Designing a minibinder against a ribonuclease P protein

Our target is the ribonuclease P protein component from Candidatus Uhrbacteria: MLTRPHRLTATKDIEKVWKRGHYFSTPVFGLKILRTGAPVSRFAVVAGLQVHKRAVKRNLAKRRIREALRKHIMSIAPGFDSVITARAPIVGKSYAEIEETLVWALHKVGLLI

Our starting minibinder is: QEYSNYTKEELEMFIEIMIDILLDNDEDELLKKLKKNKKSFKRFLRSIGFTNYSKKQLSEIYKKFLKFAKIYEEQ

Folding the sequences together gives this model.
């Protein structure tokens, strides 16, 4: 679970990222990123019905993405709000594959320090 | 907060995201309030920057909101 300073929770802030953020696509999730200049970076992780009809599968996908973020949080540059939206192919992936994809995506968009 | 830049599909996607986020953040009481009162739902949309929509669009958005809220809460 992400620590509270790194949680993007306010729907107004999430709407700004979703509307204005830079989009980066991976096979297993989409990533929307908005520069804020704030001292910490924050993440929201979502998984809709298109990921899976069963809530347990959607919640597992969200938990795995959040765990990967938590493991690497000290390597993530400050000053960004991001929304990560799971995609259906994530259901068939291992945790290691999800983590690798996340680290690769963060590197590609310039969020790794 | 431009509503004119959203397709119907984009707006429906954001509504689903909003419900998932509210439930994930333990905002169940807010979600319940929005489900009971279209006026409160309109006010909430305004507070997060969704202001440029017709009465017809608002009714369509609200119907979709109610459908998704019920699905997500029952799961």
């Amino acid at each position: 679970m992400l620590t509270r300073p790194h949680r993007l929770t306010a729907t107004k802030d999430i709407e700004k990222v979703w509307k204005r953020g830079h989009y980066f696509s991976t096979p297993v999730f989409g990533l929307k990123i908005l520069r804020t200049g704030a001292p910490v970076s924050r993440f929201a992780v979502v998984a809709g019905l298109q990921v899976h009809k069963r809530a347990v599968k959607r919640n597992l996908a969200k938990r795995r993405i959040r765990e990967a973020l938590r493991k690497h949080i000290m390597s993530i540059a400050p000053g960004f709000d991001s929304v990560i939206t799971a995609r259906a192919p994530i259901v068939g992936k291992s945790y290691a594959e999800i983590e690798e994809t996340l680290v690769w995506a963060l590197h590609k968009v310039g969020l790794l320090i | 907060q431009e509503y004119s830049n959203y397709t119907k599909e984009e707006l429906e996607m954001f509504i689903e995201i909003m419900i998932d986020i509210l439930l994930d953040n333990d905002e169940d009481e807010l979600l319940k309030k929005l489900k009971k009162n279209k006026k409160s739902f309109k006010r909430f949309l305004r507070s997060i920057g969704f202001t440029n929509y017709s009465k017809k669009q608002l009714s369509e958005i609200y119907k979709k909101f109610l459908k998704f809220a019920k699905i997500y809460e029952e799961q």

On the target, the site spans a helical stretch with Thr11, Ile14, Glu15 and Trp18, a strand and loop around Val46 and Ala47, and Leu49 just beyond. Nearby are the positively charged Arg58, Lys62 and Arg66. The binder lays its first helix across this surface, flanked by its third and fourth. All structures and binding outcomes here are computational predictions, not measured results. We mutate only the binder, comparing each variant with the working design, the best so far.

We begin with Phe44→Tyr and Phe68→Val, and the score is essentially unchanged. In the third helix, Tyr44 still rests on target Thr11 and adds a hydrogen bond to it. In the fourth, Val68 gives up a faint contact with target Leu49, while binder Tyr72 loses its hydrogen bond to that leucine's backbone. Gains and losses may cancel, and we keep the starting design.

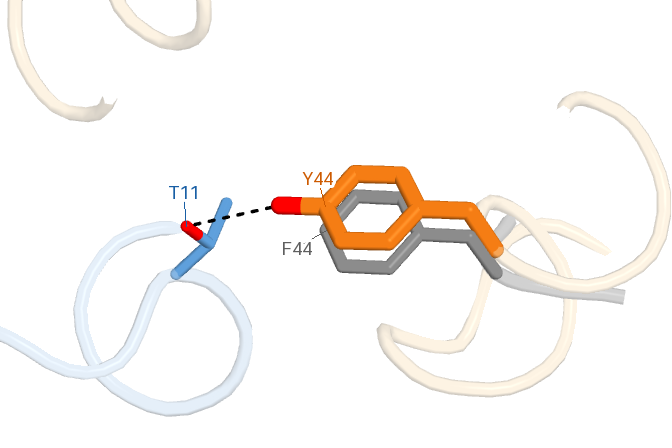
Phe44→Tyr beside target Thr11, with the old side chain gray, the new one orange and the target blue. Each close-up shows one of several predicted models, with close polar atoms joined by dashes; some don't hold up in repeat predictions, and the text doesn't count them.

Next come Gln1→Trp and Gln75→Trp, at the binder's two ends. This variant is far inferior by the score. Trp1 only grazes target Lys19, and Trp75 only grazes target Ala55, where glutamine also brushed Lys53, Arg54 and Arg58. The large rings find little to bury against, though such light contacts hardly explain so large a drop.

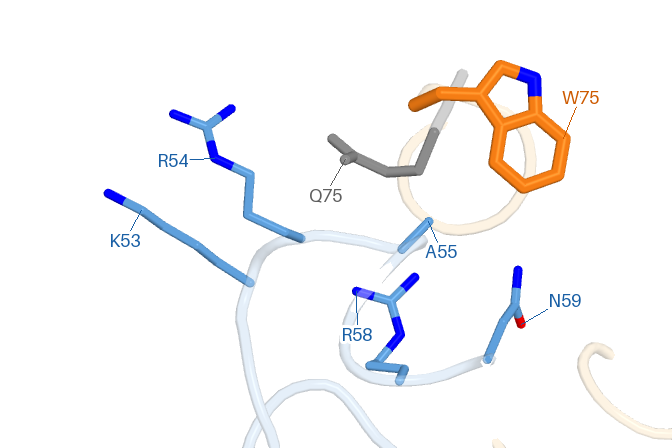
Gln75→Trp with target Lys53, Arg54, Ala55 and Arg58.

Asp20→Ala with Leu22→Arg, both in the first helix, also scores as far inferior, and the model cannot place the binder reliably. Asp20 normally hydrogen-bonds to the backbone of target Ala47 and forms a salt bridge with target Lys62. Alanine can do neither. Arginine, replacing a leucine that skimmed target Thr11, also brings positive charge toward a basic protein.

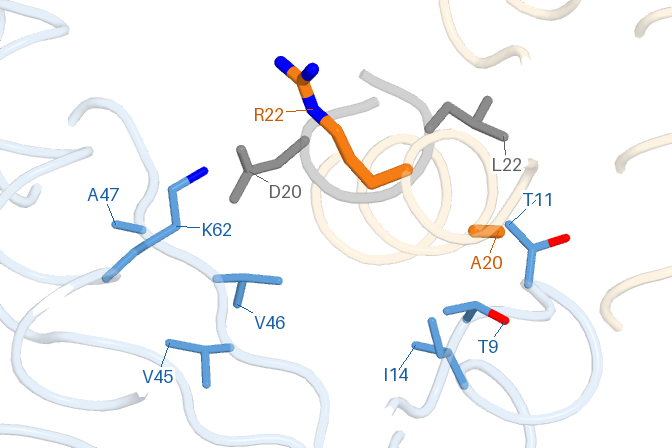
Asp20→Ala and Leu22→Arg, laid onto the earlier design's pose, with target Thr11, Ala47 and Lys62.

With Tyr6→Gln, Asp20→Trp and Ile71→Met, the result is greatly inferior by the score. No dependable pose emerges. Tyr6, in the opening loop, had lain against target Trp18 and Lys19 and hydrogen-bonded to Glu15, while Ile71 had touched target Leu49. Losing the Asp20 carboxylate again is a plausible cause, but all three positions were in contact.

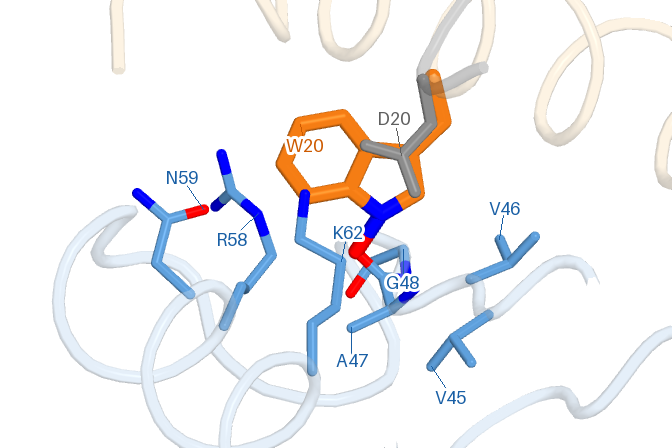
Asp20→Trp with target Val46, Ala47 and Lys62.

Glu2→Phe, Asp24→Glu and Phe44→Ile together leave the score about level, so the working design stays. Phe2 remains out of contact, and Ile44 slips off target Thr11. In the first helix, Glu24 keeps the salt bridge to target Arg66 but loses the one to Lys62, suggesting that a longer acid can serve here. Binder Tyr6 also loses its hydrogen bond, with no net cost apparent.

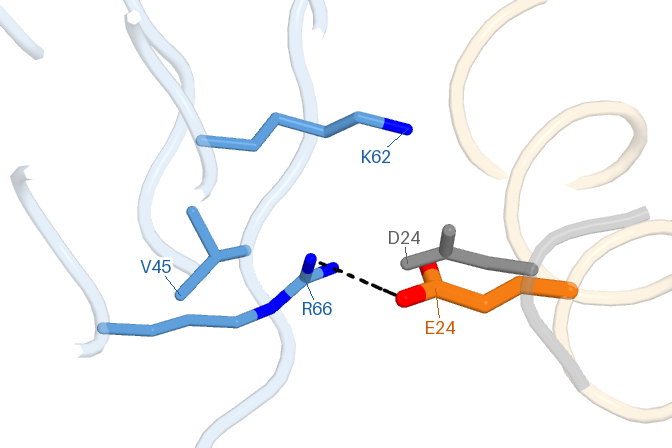
Asp24→Glu with target Lys62 and Arg66.

Now take Tyr6→Leu, Glu16→Tyr and Tyr72→Met. The score marks this variant as far inferior, and its pose is uncertain. Binder Glu16 and Tyr72 had both hydrogen-bonded to the backbone of target Leu49. Changing them together may loosen that edge of the site, just as Tyr6 is removed from another.

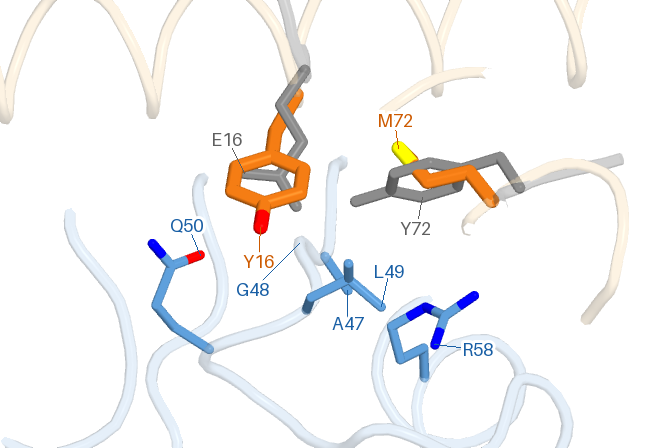
Glu16→Tyr and Tyr72→Met with target Gly48, Leu49 and Gln50.

Phe14→Tyr plus Ile17→Asp is likewise far inferior by the score, with no convincing placement. These first-helix positions form the hydrophobic middle of the interface: Phe14 lay on target Ile14, Glu15 and Trp18, and Ile17 on target Trp18 and Val46. Burying a charge there would probably be costly, and the added hydroxyl may contribute.

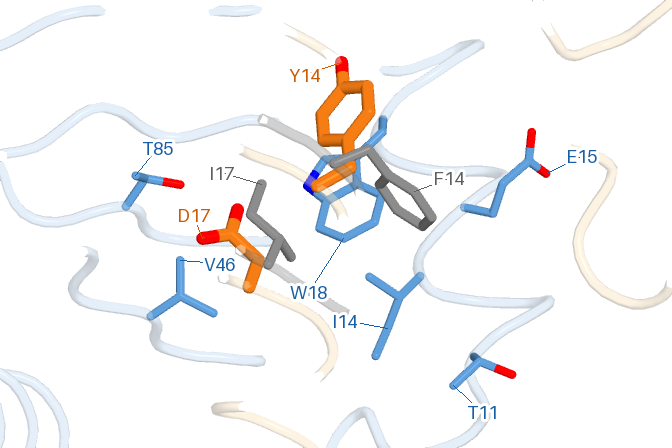
Phe14→Tyr and Ile17→Asp with target Ile14, Trp18 and Val46.

Combining Glu2→Asn, Tyr6→Leu and Ile21→Val gives an inferior score. Asn2 stays off the target. Leu6 holds target Trp18 but loses Glu15 and Lys19, while Val21, in the first helix, holds target Ile14 but no longer reaches Val46. We cannot separate these losses.

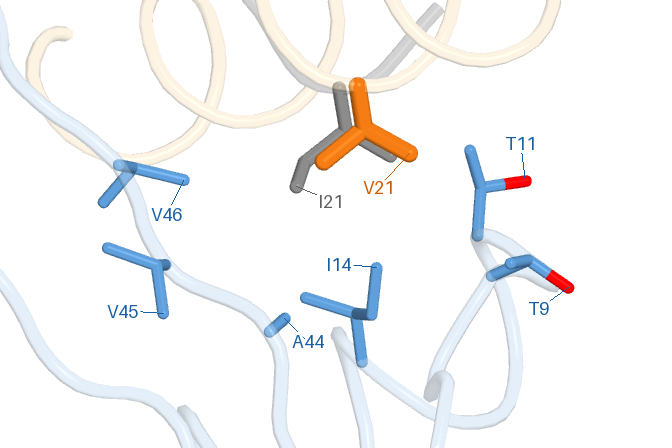
Ile21→Val with target Ile14 and Val46.

For Phe14→Tyr, Asp20→Asn and Asn25→Gln, the score is inferior by a wide margin. Tyr14 loses target Ile14, whereas Gln25 preserves the hydrogen bond to the backbone of target Thr9. Asn20 leans on target Val46 but bonds with neither Ala47 nor Lys62. Asparagine is about the size of aspartate, so the charge may be what matters there.

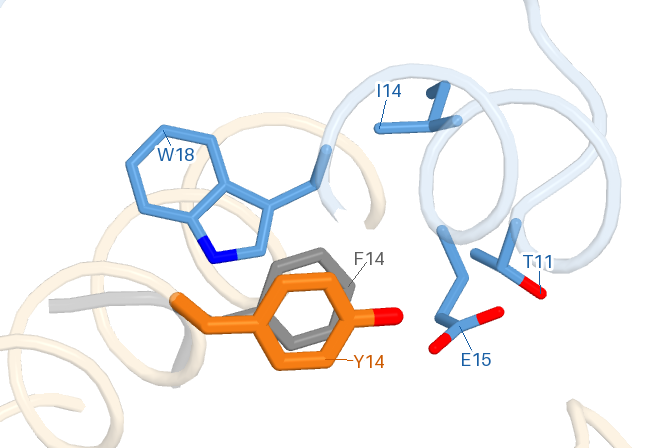
Phe14→Tyr with target Ile14, Glu15 and Trp18.

Glu16→Trp with Asp24→Trp proves far inferior by the score, and the model settles on no trustworthy pose. Two acids become bulky rings, sacrificing the side chains that bonded to target Leu49, Lys62 and Arg66. Lost charge and crowding are both possible causes.

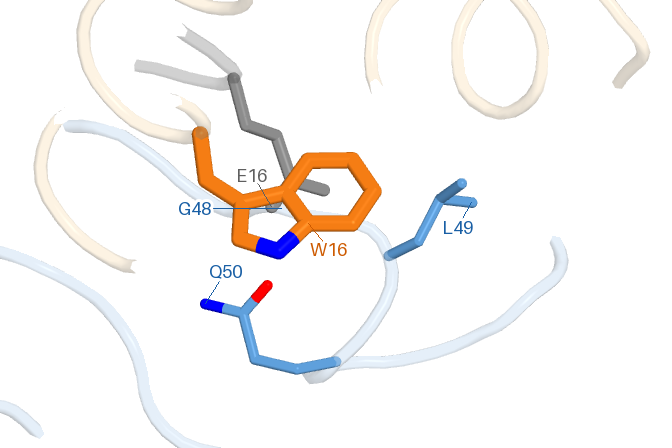
Glu16→Trp with target Gly48, Leu49 and Gln50.

We turn to Asn37→Ser, in a loop, and Lys55→Asp, in the fourth helix. The pair is superior by the score and becomes the working design. Neither position touches the target steadily, before or after, so contacts do not explain this. A more negative binder may suit the basic target, or the binder's own fold may benefit.

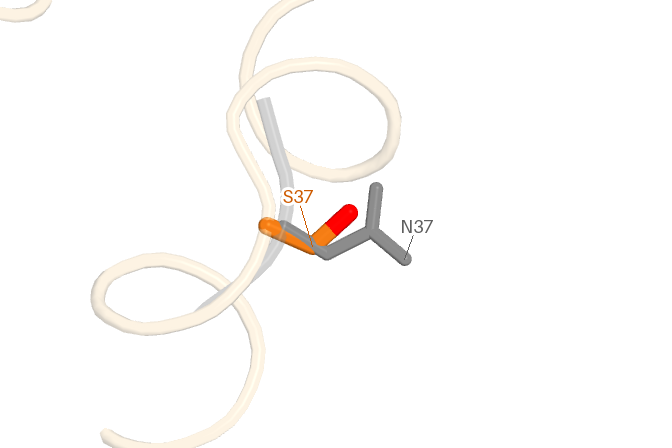
Asn37→Ser, with no target residue near enough to draw.

On this new background, Tyr6→Leu with Glu10→Gly is inferior by the score. Gly10, in the first helix, brushes target Trp18 as the glutamate did. Leu6, however, loses steady contact with target Glu15, Trp18 and Lys19, making it the likelier cause.

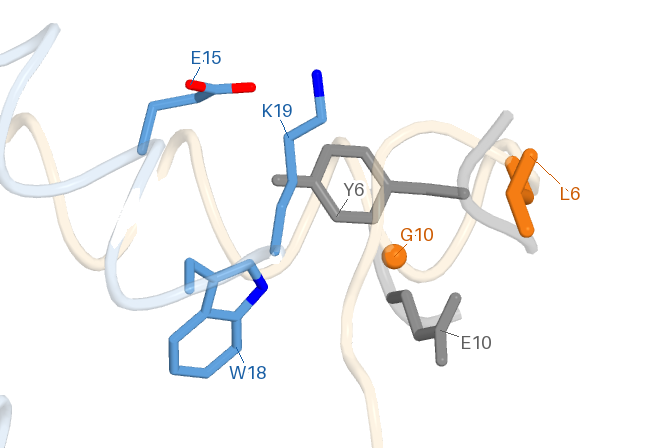
Tyr6→Leu and Glu10→Gly with target Glu15, Trp18 and Lys19.

Ser4→Gly, Asp20→Tyr and Ser47→Lys yield a far inferior score and an unreliable pose. The two serines had only skimmed target Lys19 and Lys12, respectively. The new lysine might repel target Lys12, but suspicion falls mainly on another loss of Asp20's bonds to target Ala47 and Lys62.

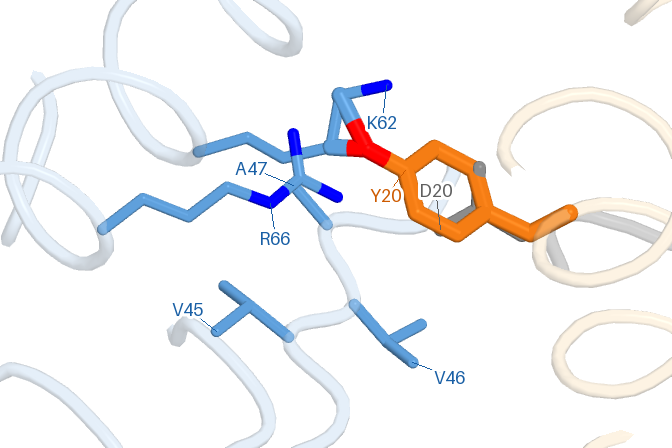
Asp20→Tyr with target Ala47, Lys62 and Arg66.

Then we try Glu10→Gly, Phe44→Tyr and Gln75→Asn. By the score this variant is superior, and we carry all three forward. Gly10 still grazes target Trp18, and Tyr44 hydrogen-bonds to target Thr11. Asn75 replaces simple contact with target Ala55 by a backbone-to-backbone hydrogen bond, and binder Tyr72 gains target Arg58. The new bonds may help, although Tyr44 appeared earlier in a tie.

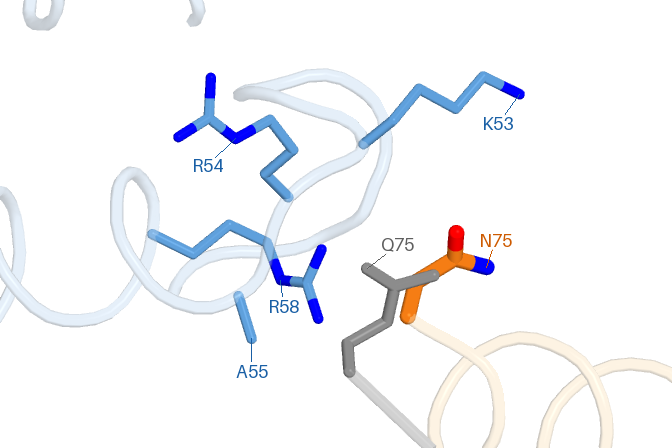
Gln75→Asn with target Lys53, Ala55 and Arg58.

Ile21→Val with Phe68→Val comes out superior by the score, giving us a new working design. Val21 again keeps target Ile14 and drops Val46, while Val68 stays in faint contact with target Leu49. The gains lie elsewhere: binder Gly10's backbone hydrogen-bonds to target Trp18, Ile17 reaches target Thr85, and Asn75 meets target Lys53. Smaller side chains may let the binder settle differently. Both mutations appeared earlier without a gain, so context seems important.

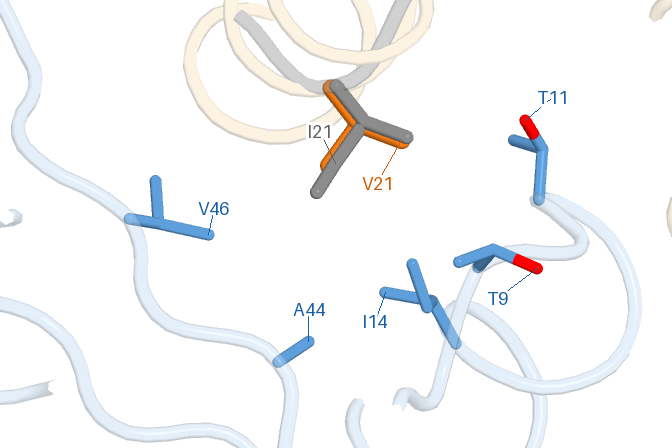
Ile21→Val with target Ile14 and Val46.

With Met18→Asn and Asn75→Glu, the variant is far inferior by the score. Binder position 18 still only brushes target Thr11. Glu75 leaves target Lys53 for Ala55 and a salt bridge with Arg58, but the recent contacts with target Trp18 and Thr85 vanish. Asparagine may weaken the first helix; in any case, an extra salt bridge guarantees nothing.

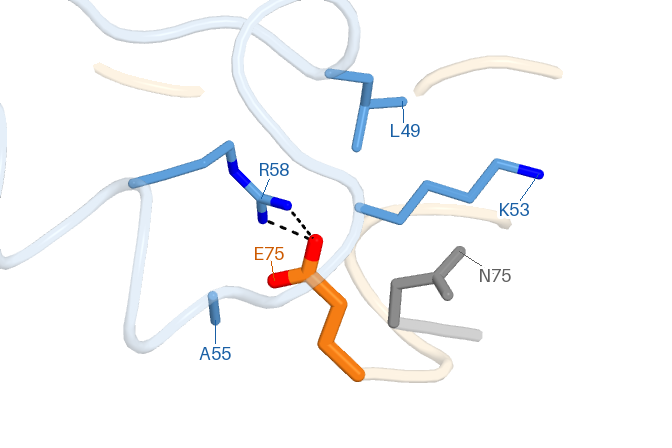
Asn75→Glu with target Lys53, Ala55 and Arg58.

The score for Asp24→Asn, Tyr72→Trp and Asn75→Met is also far inferior. Asn24 trades salt bridges with target Lys62 and Arg66 for a hydrogen bond to Lys62. Trp72 keeps target Leu49 but exchanges Arg58 for Gly48, and Met75 loses target Lys53. Since glutamate was tolerated at position 24, the missing charge is a reasonable suspect.

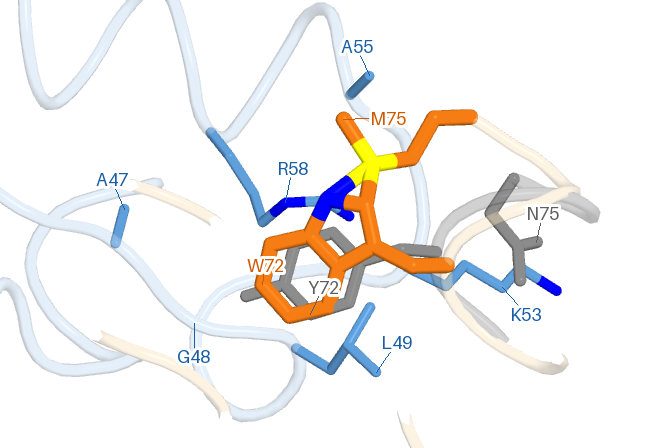
Tyr72→Trp and Asn75→Met with target Gly48, Leu49, Lys53 and Arg58.

Ser4→Gly with Tyr6→Leu is inferior by the score. Gly4 now grazes target Lys19. Leu6 covers target Trp18 and Lys19 but cannot hydrogen-bond to Glu15. That bond was lost once before in a tie, so the aromatic ring, or added loop flexibility from glycine, may matter too.

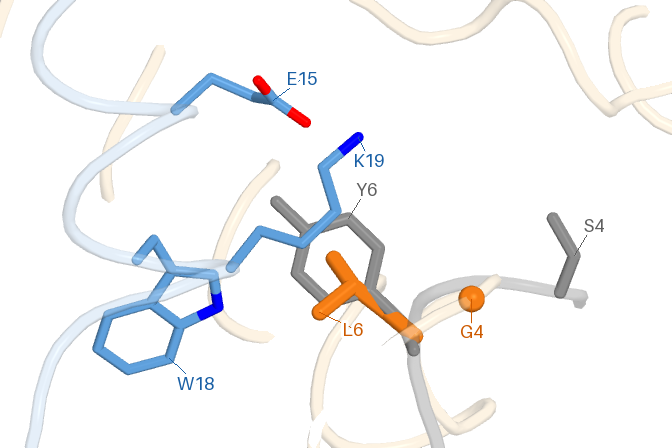
Tyr6→Leu and Ser4→Gly with target Glu15, Trp18 and Lys19.

The best design therefore carries Glu10→Gly, Ile21→Val, Asn37→Ser, Phe44→Tyr, Lys55→Asp, Phe68→Val and Gln75→Asn. It is far superior to the start by the score, and its interface is predicted with confidence.

Its sequence is: QEYSNYTKEGLEMFIEIMIDVLLDNDEDELLKKLKKSKKSFKRYLRSIGFTNYSDKQLSEIYKKFLKVAKIYEEN

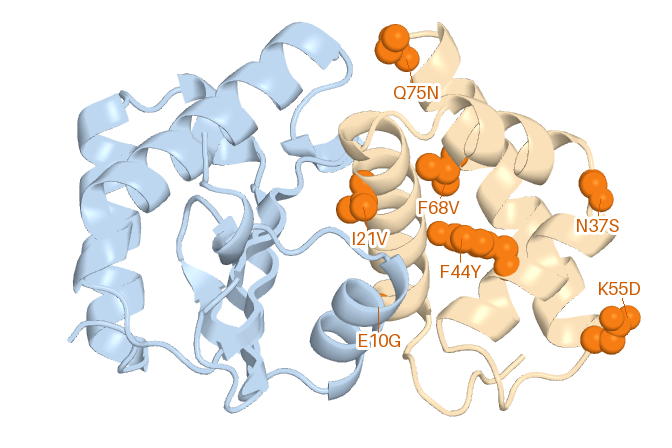
The final complex, target pale blue and binder pale orange, with side chains that differ from the start as orange spheres.

So what does this target want? No mutation was tested alone, but the predictions favor acids on the binder's first helix: Asp20 for target Ala47 and Lys62, Asp24 or perhaps glutamate for target Arg66, and Glu16 for the backbone of target Leu49. They favor a hydrophobic middle, with binder Met13, Phe14, Ile17 and a compact Val21 covering target Ile14, Trp18 and Val46. Around the rim, they favor tyrosines at binder position 6 for target Glu15, Trp18 and Lys19, at 44 for target Thr11, and at 72 for target Leu49 and Arg58, with a small polar residue at 75. They argue against removing those acids, putting polar groups in the hydrophobic middle, replacing Tyr6, or adding bulky rings at the binder's ends.